Biochemist: The target is an ABM domain-containing protein from Alphaproteobacteria: MITEIAQIEVKPGSEKDFEAAVAKARPLFLRAKGAKGVELHKSIEKPQRYRLMVKWETLENHTVDFRGSEDFTAWRALVGPYFASPPEVEHTETVVTSAE

The starting nanobody is: EVQLVESGGGVVQPGGSLRLSCAASGFTFRDYIMHWVRQAPGKGPEWVSSIDDIVASILYADSVKGRFTISRDNSKNTLYLQMNSLRPEDTALYYCARTGEASISGGGVRFNLDYSSQGTLVTVSS

Predicted starting complex, target first:
């Protein structure tokens, strides 16, 4: 289980429209092979900055399966108009947790 | 105004190569997913390939994988399609298009290509 973190800067004034577009795109992630959850986090300090958090069973579920699909192109078409700059994407694994 | 103007079509023998170009203007080219679409005589449009520099994505239809290469030059606002190992079934009107809105259904996706070029004819025959 890994977490994709996509940091997205949006164009000024497009924050609500971007949030609505992400909400509209939820089915693309819910049906994606290996996807186990999606959340959009808005930065409190920097209102144009968001982080899309997606849990994947494997790295390849994101980098190969999802990114090679029509669903990824649909995601990009829905949300891409709001990007101020290219998203910065990384993948992380949980190494310390408070959950028992 | 948004304009897409393609060129590079022609007649070529089977196994030959062609390179198509599509010049874009009137929008921020690098921000958009660009596509090549073809339409064979008497048939509906067939998506060929797409390229998106913002998320580093390139996709091909199975029928052209390994033979066609899509590319773009954002400094020249130009989209390209390199077509190698051409076959008679590649004969079609080829046009470039820009992605507009997408619609999501329970099992699929539908793209609206909001602007497209007029097309350049590619004929592959002996």
């Amino acid at each position: 289980m890994i977490t994709e973190i996509a940091q997205i800067e949006v164009k000024p004034g497009s924050e609500k429209d971007f949030e609505a577009a992400v909400a509209k795109a939820r089915p693309l992630f819910l049906r994606a092979k290996g996807a186990k959850g999606v959340e959009l986090h808005k930065s409190i300090e920097k209102p144009q900055r968001y982080r899309l958090m997606v849990k994947w069973e494997t790295l390849e579920n994101h980098t190969v399966d999802f990114r090679g699909s029509e669903d990824f192109t649909a995601w990009r078409a829905l949300v891409g108009p709001y990007f101020a700059s290219p998203p910065e994407v990384e993948h992380t694994e949980t190494v310390v947790t408070s959950a028992e | 105004e948004v304009q897409l103007v393609e060129s590079g079509g022609g007649v070529v023998q089977p196994g030959g190569s062609l390179r198509l170009s599509c010049a874009a203007s009137g929008f921020t080219f690098r921000d958009y997913i660009m596509h090549w679409v073809r339409q064979a005589p008497g048939k509906g449009p067939e998506w060929v390939s797409s390229i998106d520099d913002i998320v580093a994505s390139i996709l091909y239809a199975d029928s052209v994988k390994g033979r066609f290469t899509i590319s773009r030059d954002n400094s020249k606002n130009t989209l390209y399609l390199q077509m190698n190992s051409l076959r008679p079934e590649d004969t079609a009107l080829y046009y470039c298009a820009r992605t507009g809105e997408a619609s999501i259904s329970g099992g699929g996706v539908r793209f609206n290509l909001d602007y497209s070029s007029q097309g350049t004819l590619v004929t592959v025959s002996s």

How does it sit on the target?

Structural biologist: It has no reliably predicted placement. Every structure and binding effect here is computed, a plausible estimate rather than a measurement. Residues are numbered sequentially along each chain, not by an antibody scheme.

Biochemist: The first trial is D52Q+V55Q, in the binder's CDR2 loop. Should it go into affinity maturation?

Structural biologist: Neither old residue has contacts I can assign. And no, the pair is predicted to undermine binding. The placement stays uncertain, so I can't separate losing a charge from losing a hydrophobic side chain. The start remains the working design.

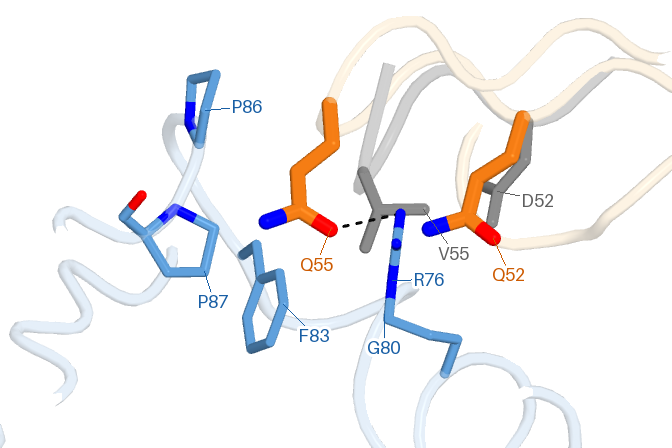
D52Q+V55Q, with the old binder overlaid on the new pose, old side chains gray, new ones orange, and target residues including Arg76, Phe83 and Pro86 blue. These views use one predicted model apiece and draw its polar contacts as dashes; the text counts only contacts that most of the models share.

Biochemist: Is S57N+G106E, spanning CDR2 and CDR3, predicted to be the better binder?

Structural biologist: The old contacts are again undefined. Yes, it is predicted better and becomes the working design. Asn57 rests against target Gly68 and hydrogen-bonds to Thr73 and the Ser69 backbone, while Glu106 grazes target Arg31. The hydrogen bonds may help settle CDR2, but neither replacement is tested alone.

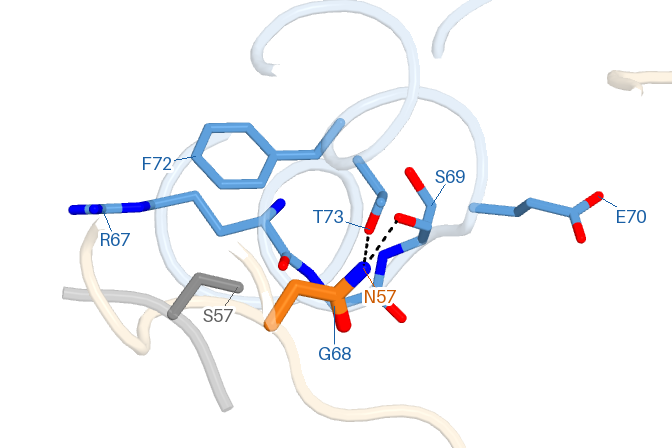
S57N beside target Gly68, Ser69 and Thr73.

Biochemist: Binder Ser105 hydrogen-bonds through its backbone to target Arg31. What do you predict for S105T?

Structural biologist: Probably no change in engagement. Threonine keeps that bond, which presumably depends little on the side chain. Serine stays.

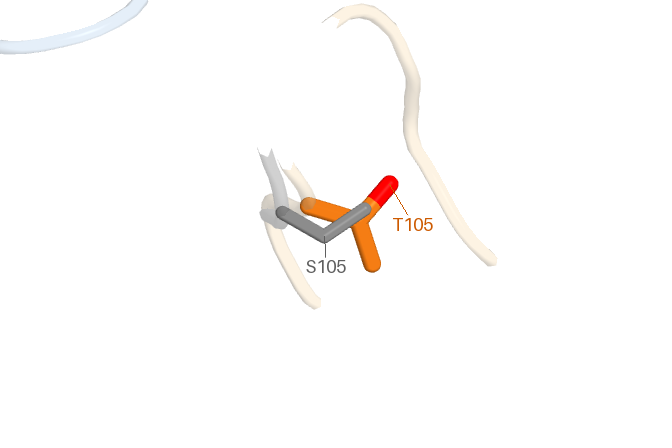
S105T, with no target residue close enough to draw.

Biochemist: Val109 in CDR3 lies against target Glu70 and Ala74. Suppose I claim V109K is predicted to beat the working design. Do you agree?

Structural biologist: I disagree; it is predicted to bind far worse. The nanobody no longer finds a dependable placement. Despite the nearby glutamate, this patch of helix may want a compact hydrophobic group over a long charged one. Valine stays.

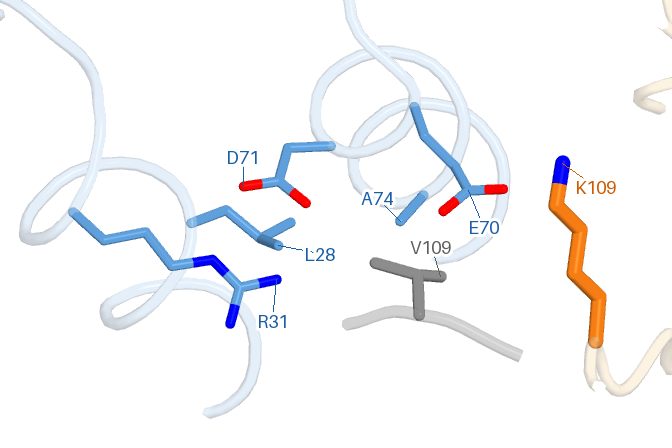
V109K overlaid on the earlier pose, near target Glu70, Asp71 and Ala74.

Biochemist: Could N57T+E106G+F111I cost the binder some grip?

Structural biologist: Beforehand, Asn57 meets target Gly68, Ser69 and Thr73, Glu106 brushes Arg31, and Phe111 covers Glu70, Thr73, Ala74 and Ala77. No, the predicted grip tightens, and all three carry forward.

Thr57 hydrogen-bonds to target Arg67 and leans on Phe72, the restored Gly106 bonds to Arg31 through its backbone, and Ile111 touches Thr73. Target Arg76 gains a salt bridge with binder Asp52 and a backbone hydrogen bond from binder Asp31. Meanwhile, binder Asp31, Tyr32 and Ile33 let go of target Lys11, Pro81 and Thr73, respectively. The interface seems to resettle around Arg76, though no single replacement can take the credit.

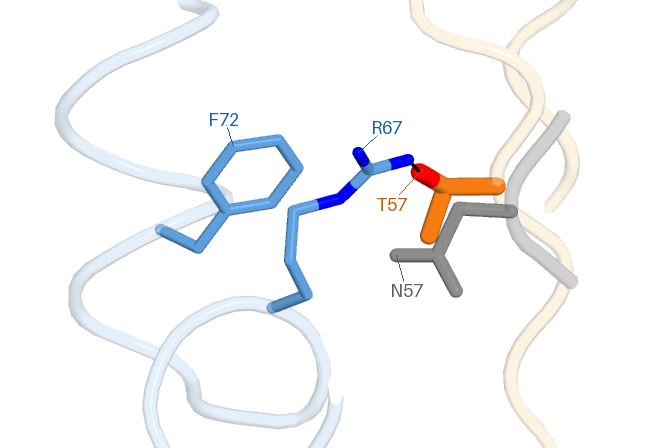
N57T near target Arg67 and Phe72, with the old binder overlaid on the new pose.

Biochemist: Thr99, at the start of CDR3, only just reaches target Ala77. How would you describe the impact of T99L?

Structural biologist: Strongly negative, by prediction. No trustworthy pose emerges, so contacts can't explain it. Perhaps the larger leucine doesn't fit among its present neighbours. The working design keeps threonine.

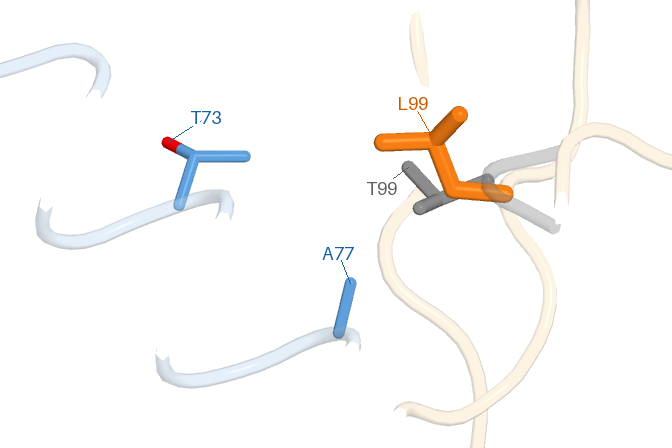
T99L overlaid on the earlier pose, beside target Thr73 and Ala77.

Biochemist: Ile33 in CDR1 presses against target Arg76. Should I33T go into affinity maturation?

Structural biologist: Yes, it is predicted to boost binding, and it joins the working design. Thr33 hardly touches Arg76, so added contact isn't the explanation. A smaller, more polar residue may relieve crowding beside the arginine.

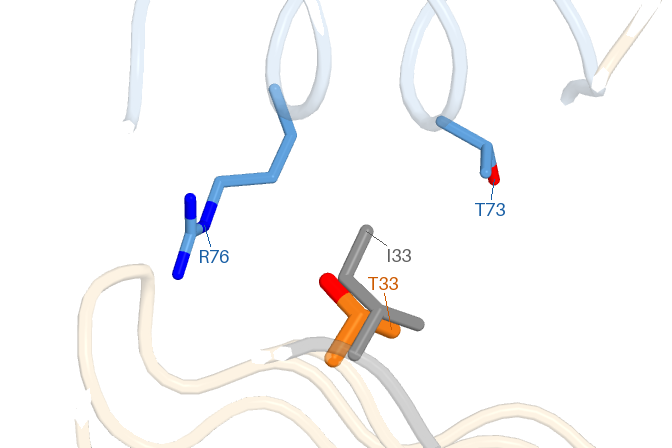
I33T beside target Thr73 and Arg76.

Biochemist: Is I54M+G100W+G107Y predicted to be the better binder?

Structural biologist: Binder Ile54 nestles among target Arg76, Phe83 and Pro86, while Gly100 and Gly107 skim target Ala77 and Arg31, respectively. No, it is predicted far worse and is dropped. Its placement becomes uncertain. Aromatics replacing glycines could crowd or distort CDR3, and methionine could fit poorly, but these effects can't be separated.

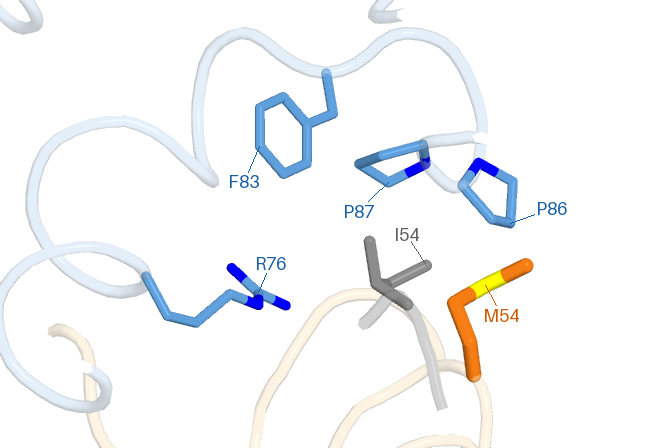
I54M overlaid on the earlier pose, near target Arg76, Phe83 and Pro86.

Biochemist: Predict the consequence of I54L+V55Y+A102V for engagement.

Structural biologist: Ile54 sits as before. Val55 contacts target Phe72 and Arg76 and bonds to Arg67 through its backbone, and Ala102 touches target Ala74. I expect weaker engagement, so none is kept.

Yet each new residue reaches more of the target. Leu54 adds Gly80, Val102 adds Leu78, and Tyr55 adds packing against Arg67, Phe83 and Pro87 plus a hydrogen bond to Trp75. Binder Asp31 also regains its salt bridge with target Lys11. However, binder Ala56 loses its backbone bond to Arg67, and Thr57 and Leu59 lift off target Phe72 and Gly68. Those CDR2 losses may outweigh the gains.

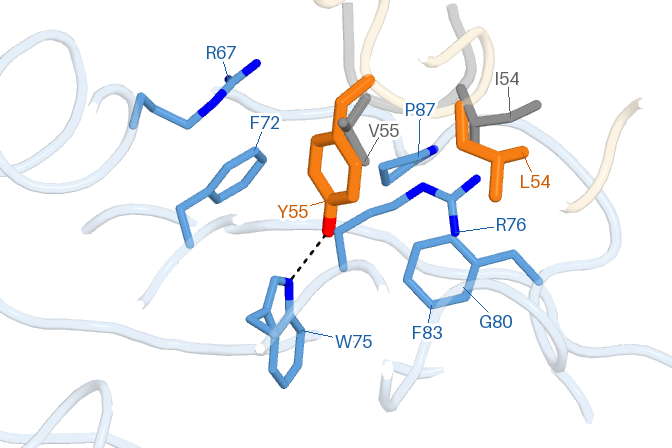
I54L+V55Y among target Arg67, Trp75, Arg76 and Phe83.

Biochemist: My claim is that T33I+I54L+I104L is expected to improve on the working design. Agree or disagree?

Structural biologist: Thr33 and Ile54 both border target Arg76, and Ile104 fills a hydrophobic patch of target Ala25, Leu28 and Leu78. I disagree; predicted binding is far worse, and the set is discarded. There is no reliable pose to inspect. It reverses the favorable I33T, and leucine's different branching may suit the other sites poorly.

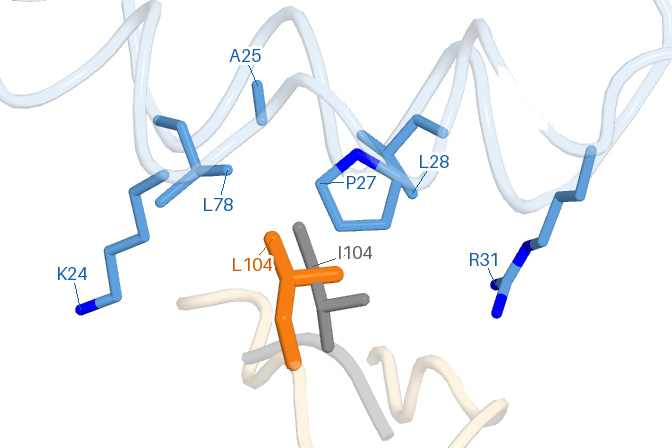
I104L near target Ala25, Leu28 and Leu78.

Biochemist: Binder Thr99 still just grazes target Ala77. Could T99L cost the current working design some grip?

Structural biologist: No, the modelled grip tightens, and Leu99 is carried forward. It lies against target Thr73 and Ala77. The only difference from the earlier T99L trial is threonine instead of isoleucine at binder position 33. Both positions face the same stretch of helix, so the smaller residue plausibly leaves room for leucine. A replacement's value can depend on its neighbours.

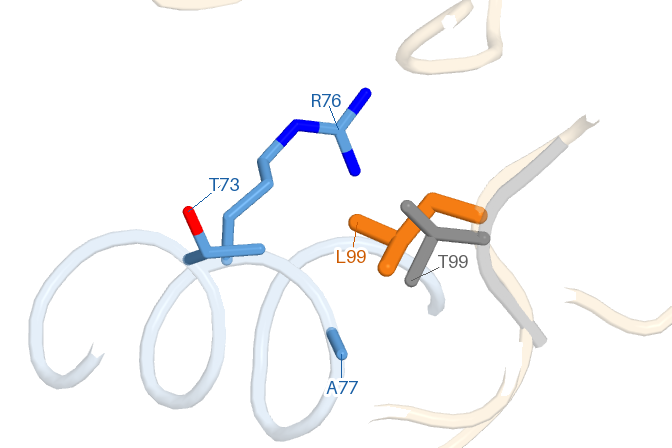
T99L beside target Thr73, Arg76 and Ala77.

Biochemist: What is the impact of I54L alone, where isoleucine meets target Arg76, Phe83 and Pro86?

Structural biologist: Predicted to be strongly negative, so Ile54 stays. The binder loses its well-defined placement. Leucine has the same size and similar hydrophobicity, which suggests that this site is sensitive to shape and prefers branching close to the backbone.

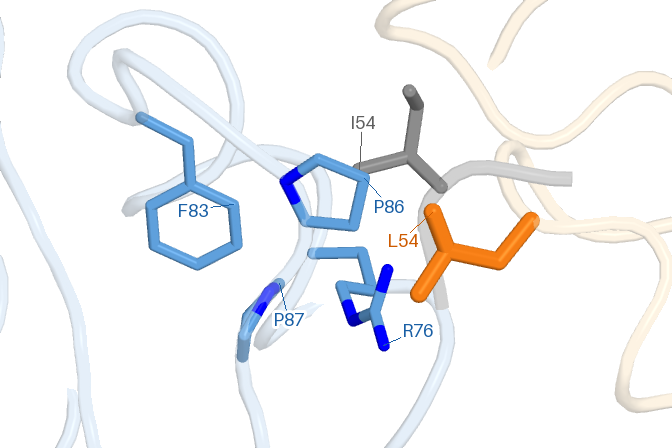
I54L beside target Arg76, Phe83, Pro86 and Pro87.

Biochemist: Should Y32D+G107A+I111L go into affinity maturation?

Structural biologist: Tyr32 and Gly107 lightly touch target Arg76 and Arg31, respectively, and Ile111 now rests on target Thr73 and Ala74. No, the set is predicted to undermine binding severely. The new residues keep those contacts, but binder Ala56 loses its bond to target Arg67, and Ile104 slips off target Ala25. The loops may shift subtly, though the contacts don't reveal which replacement is responsible.

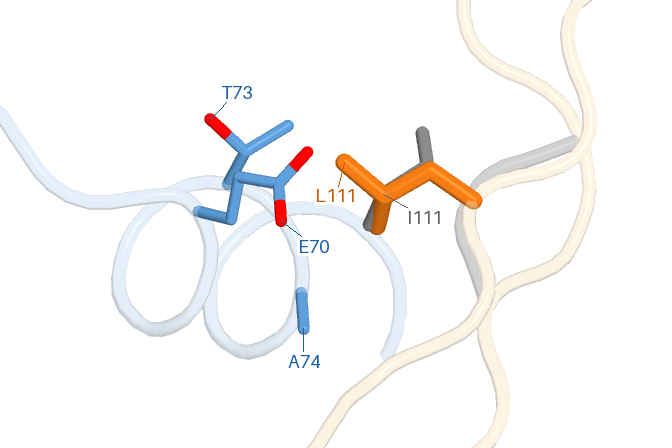
I111L beside target Glu70, Thr73 and Ala74.

Biochemist: Binder Val55 contacts target Arg67, Phe72 and Arg76, and Leu99 covers Thr73 and Ala77. Is V55Y+L99T predicted to be better?

Structural biologist: No, predicted far worse, so the working design stands. Thr99 keeps Ala77 but loses Thr73. Tyr55 again reaches target Trp75, Phe83 and Pro87, while binder Asp31 and Ala102 pick up target Lys11 and Leu78. But binder Ala56, Thr57 and Leu59 lose the same contacts as in the previous tyrosine variant. That repetition suggests the ring displaces the adjoining strand, although giving up Leu99 probably contributes too.

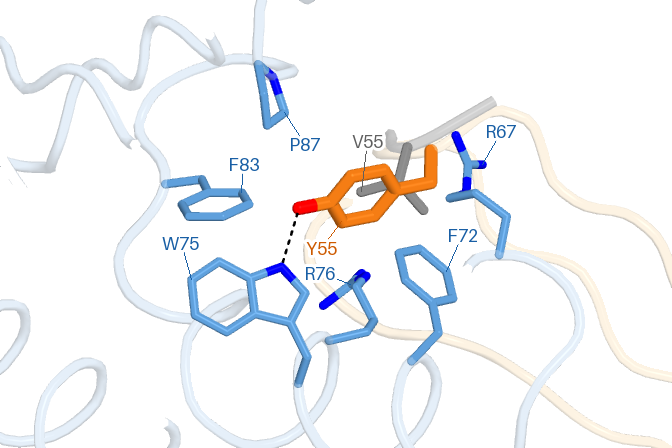
V55Y among target Arg67, Phe72, Trp75 and Phe83.

Biochemist: Binder Asp31 makes a backbone hydrogen bond to target Arg76. What do you predict for D31I?

Structural biologist: Much weaker engagement is expected, and aspartate stays. No convincing placement remains. Isoleucine could in principle make the same backbone bond, so I suspect that aspartate's charge or its influence on loop shape matters.

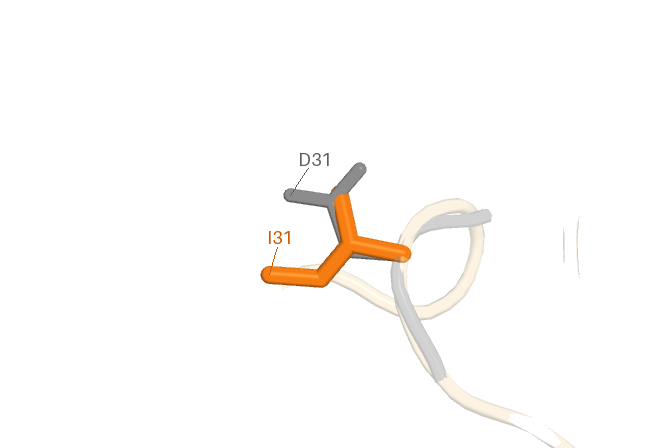
D31I overlaid on the earlier pose, with no target residue close enough to draw.

Biochemist: Suppose I claim V55Y+A56G+I104G is predicted to bind better than the working design.

Structural biologist: Val55 and Ala56 hold target Arg67 through their backbones, and Ile104 occupies the patch around target Leu28. I disagree; it is predicted to bind far worse and isn't kept. The pose is too uncertain to read. Removing a hydrophobic anchor while adding bulk and flexibility to CDR2 could unsettle both loops.

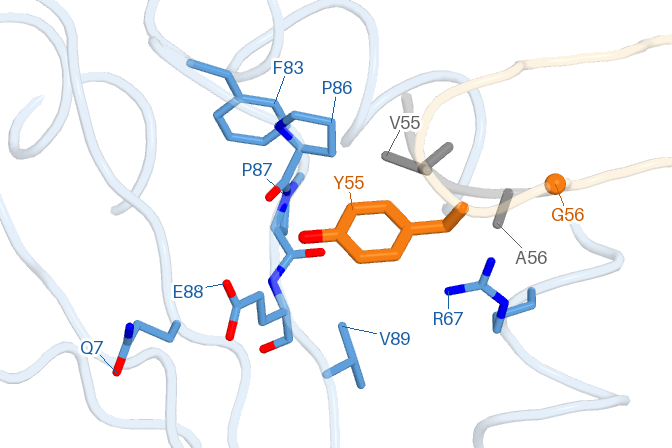
V55Y+A56G overlaid on the earlier pose, near target Arg67, Phe83 and Pro87.

Biochemist: The backbone of binder Gly108 hydrogen-bonds to target Arg31. Could G108L cost some grip?

Structural biologist: No, the predicted grip stays about as before, and glycine is retained. Leu108 makes no steady target contact, and binder Ile104 and Val109 lose touch with target Ala25 and Glu70. Those contacts may be dispensable while the rest of the interface holds.

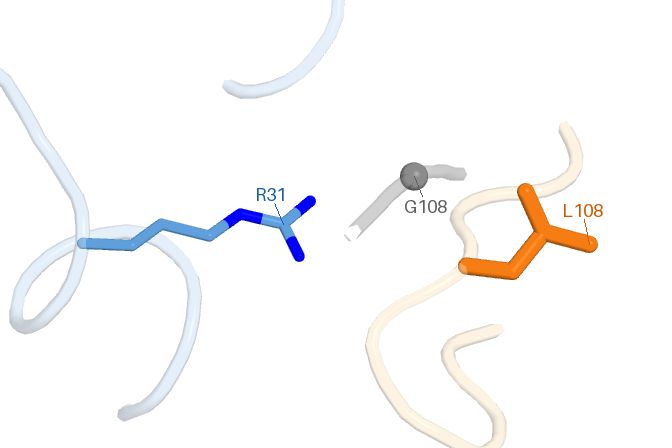
G108L near target Arg31.

Biochemist: Which design comes out best overall?

Structural biologist: The one carrying I33T+S57T+T99L+F111I, which is predicted to bind far better than the start and has a confidently modelled interface: EVQLVESGGGVVQPGGSLRLSCAASGFTFRDYTMHWVRQAPGKGPEWVSSIDDIVATILYADSVKGRFTISRDNSKNTLYLQMNSLRPEDTALYYCARLGEASISGGGVRINLDYSSQGTLVTVSS

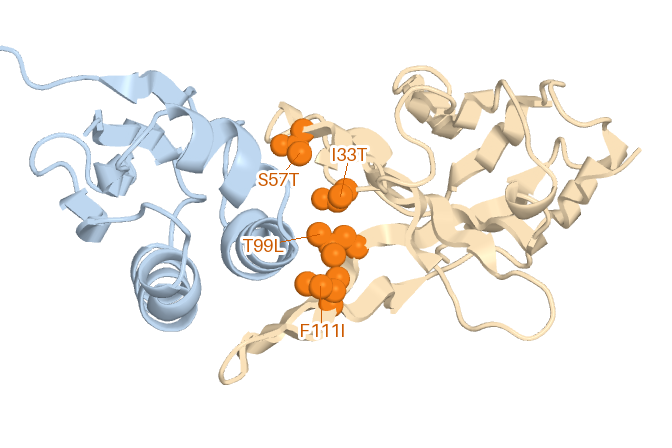
The final complex, with the target pale blue, the binder pale orange, and side chains that differ from the start as orange spheres.

Biochemist: So what does this target want from a binder?

Structural biologist: The predictions favor polar partners for its arginines, surrounded by closely fitted aliphatic side chains. Target Arg76 takes a salt bridge from Asp52 and a backbone bond from Asp31. Target Arg67 bonds to Thr57 and the backbones of Val55 and Ala56, and target Arg31 to the backbones of Gly106 and, less critically, Gly108.

For packing, they favor binder Ile54 against Phe83 and Pro86, a compact Val55 against Phe72, and Ile104 against Ala25, Leu28 and Leu78. Binder Leu99, Ala102, Val109 and Ile111 line the target helix from Glu70 to Ala77, with Leu99 helping only once position 33 is the smaller threonine.

They disfavor leucine at binder position 54, lysine at 109 and isoleucine at 31. Combinations that put tyrosine at 55 or enlarge Gly100 or Gly107 also fare poorly. A larger side chain's extra contacts seem worth having only when its neighbours can keep theirs.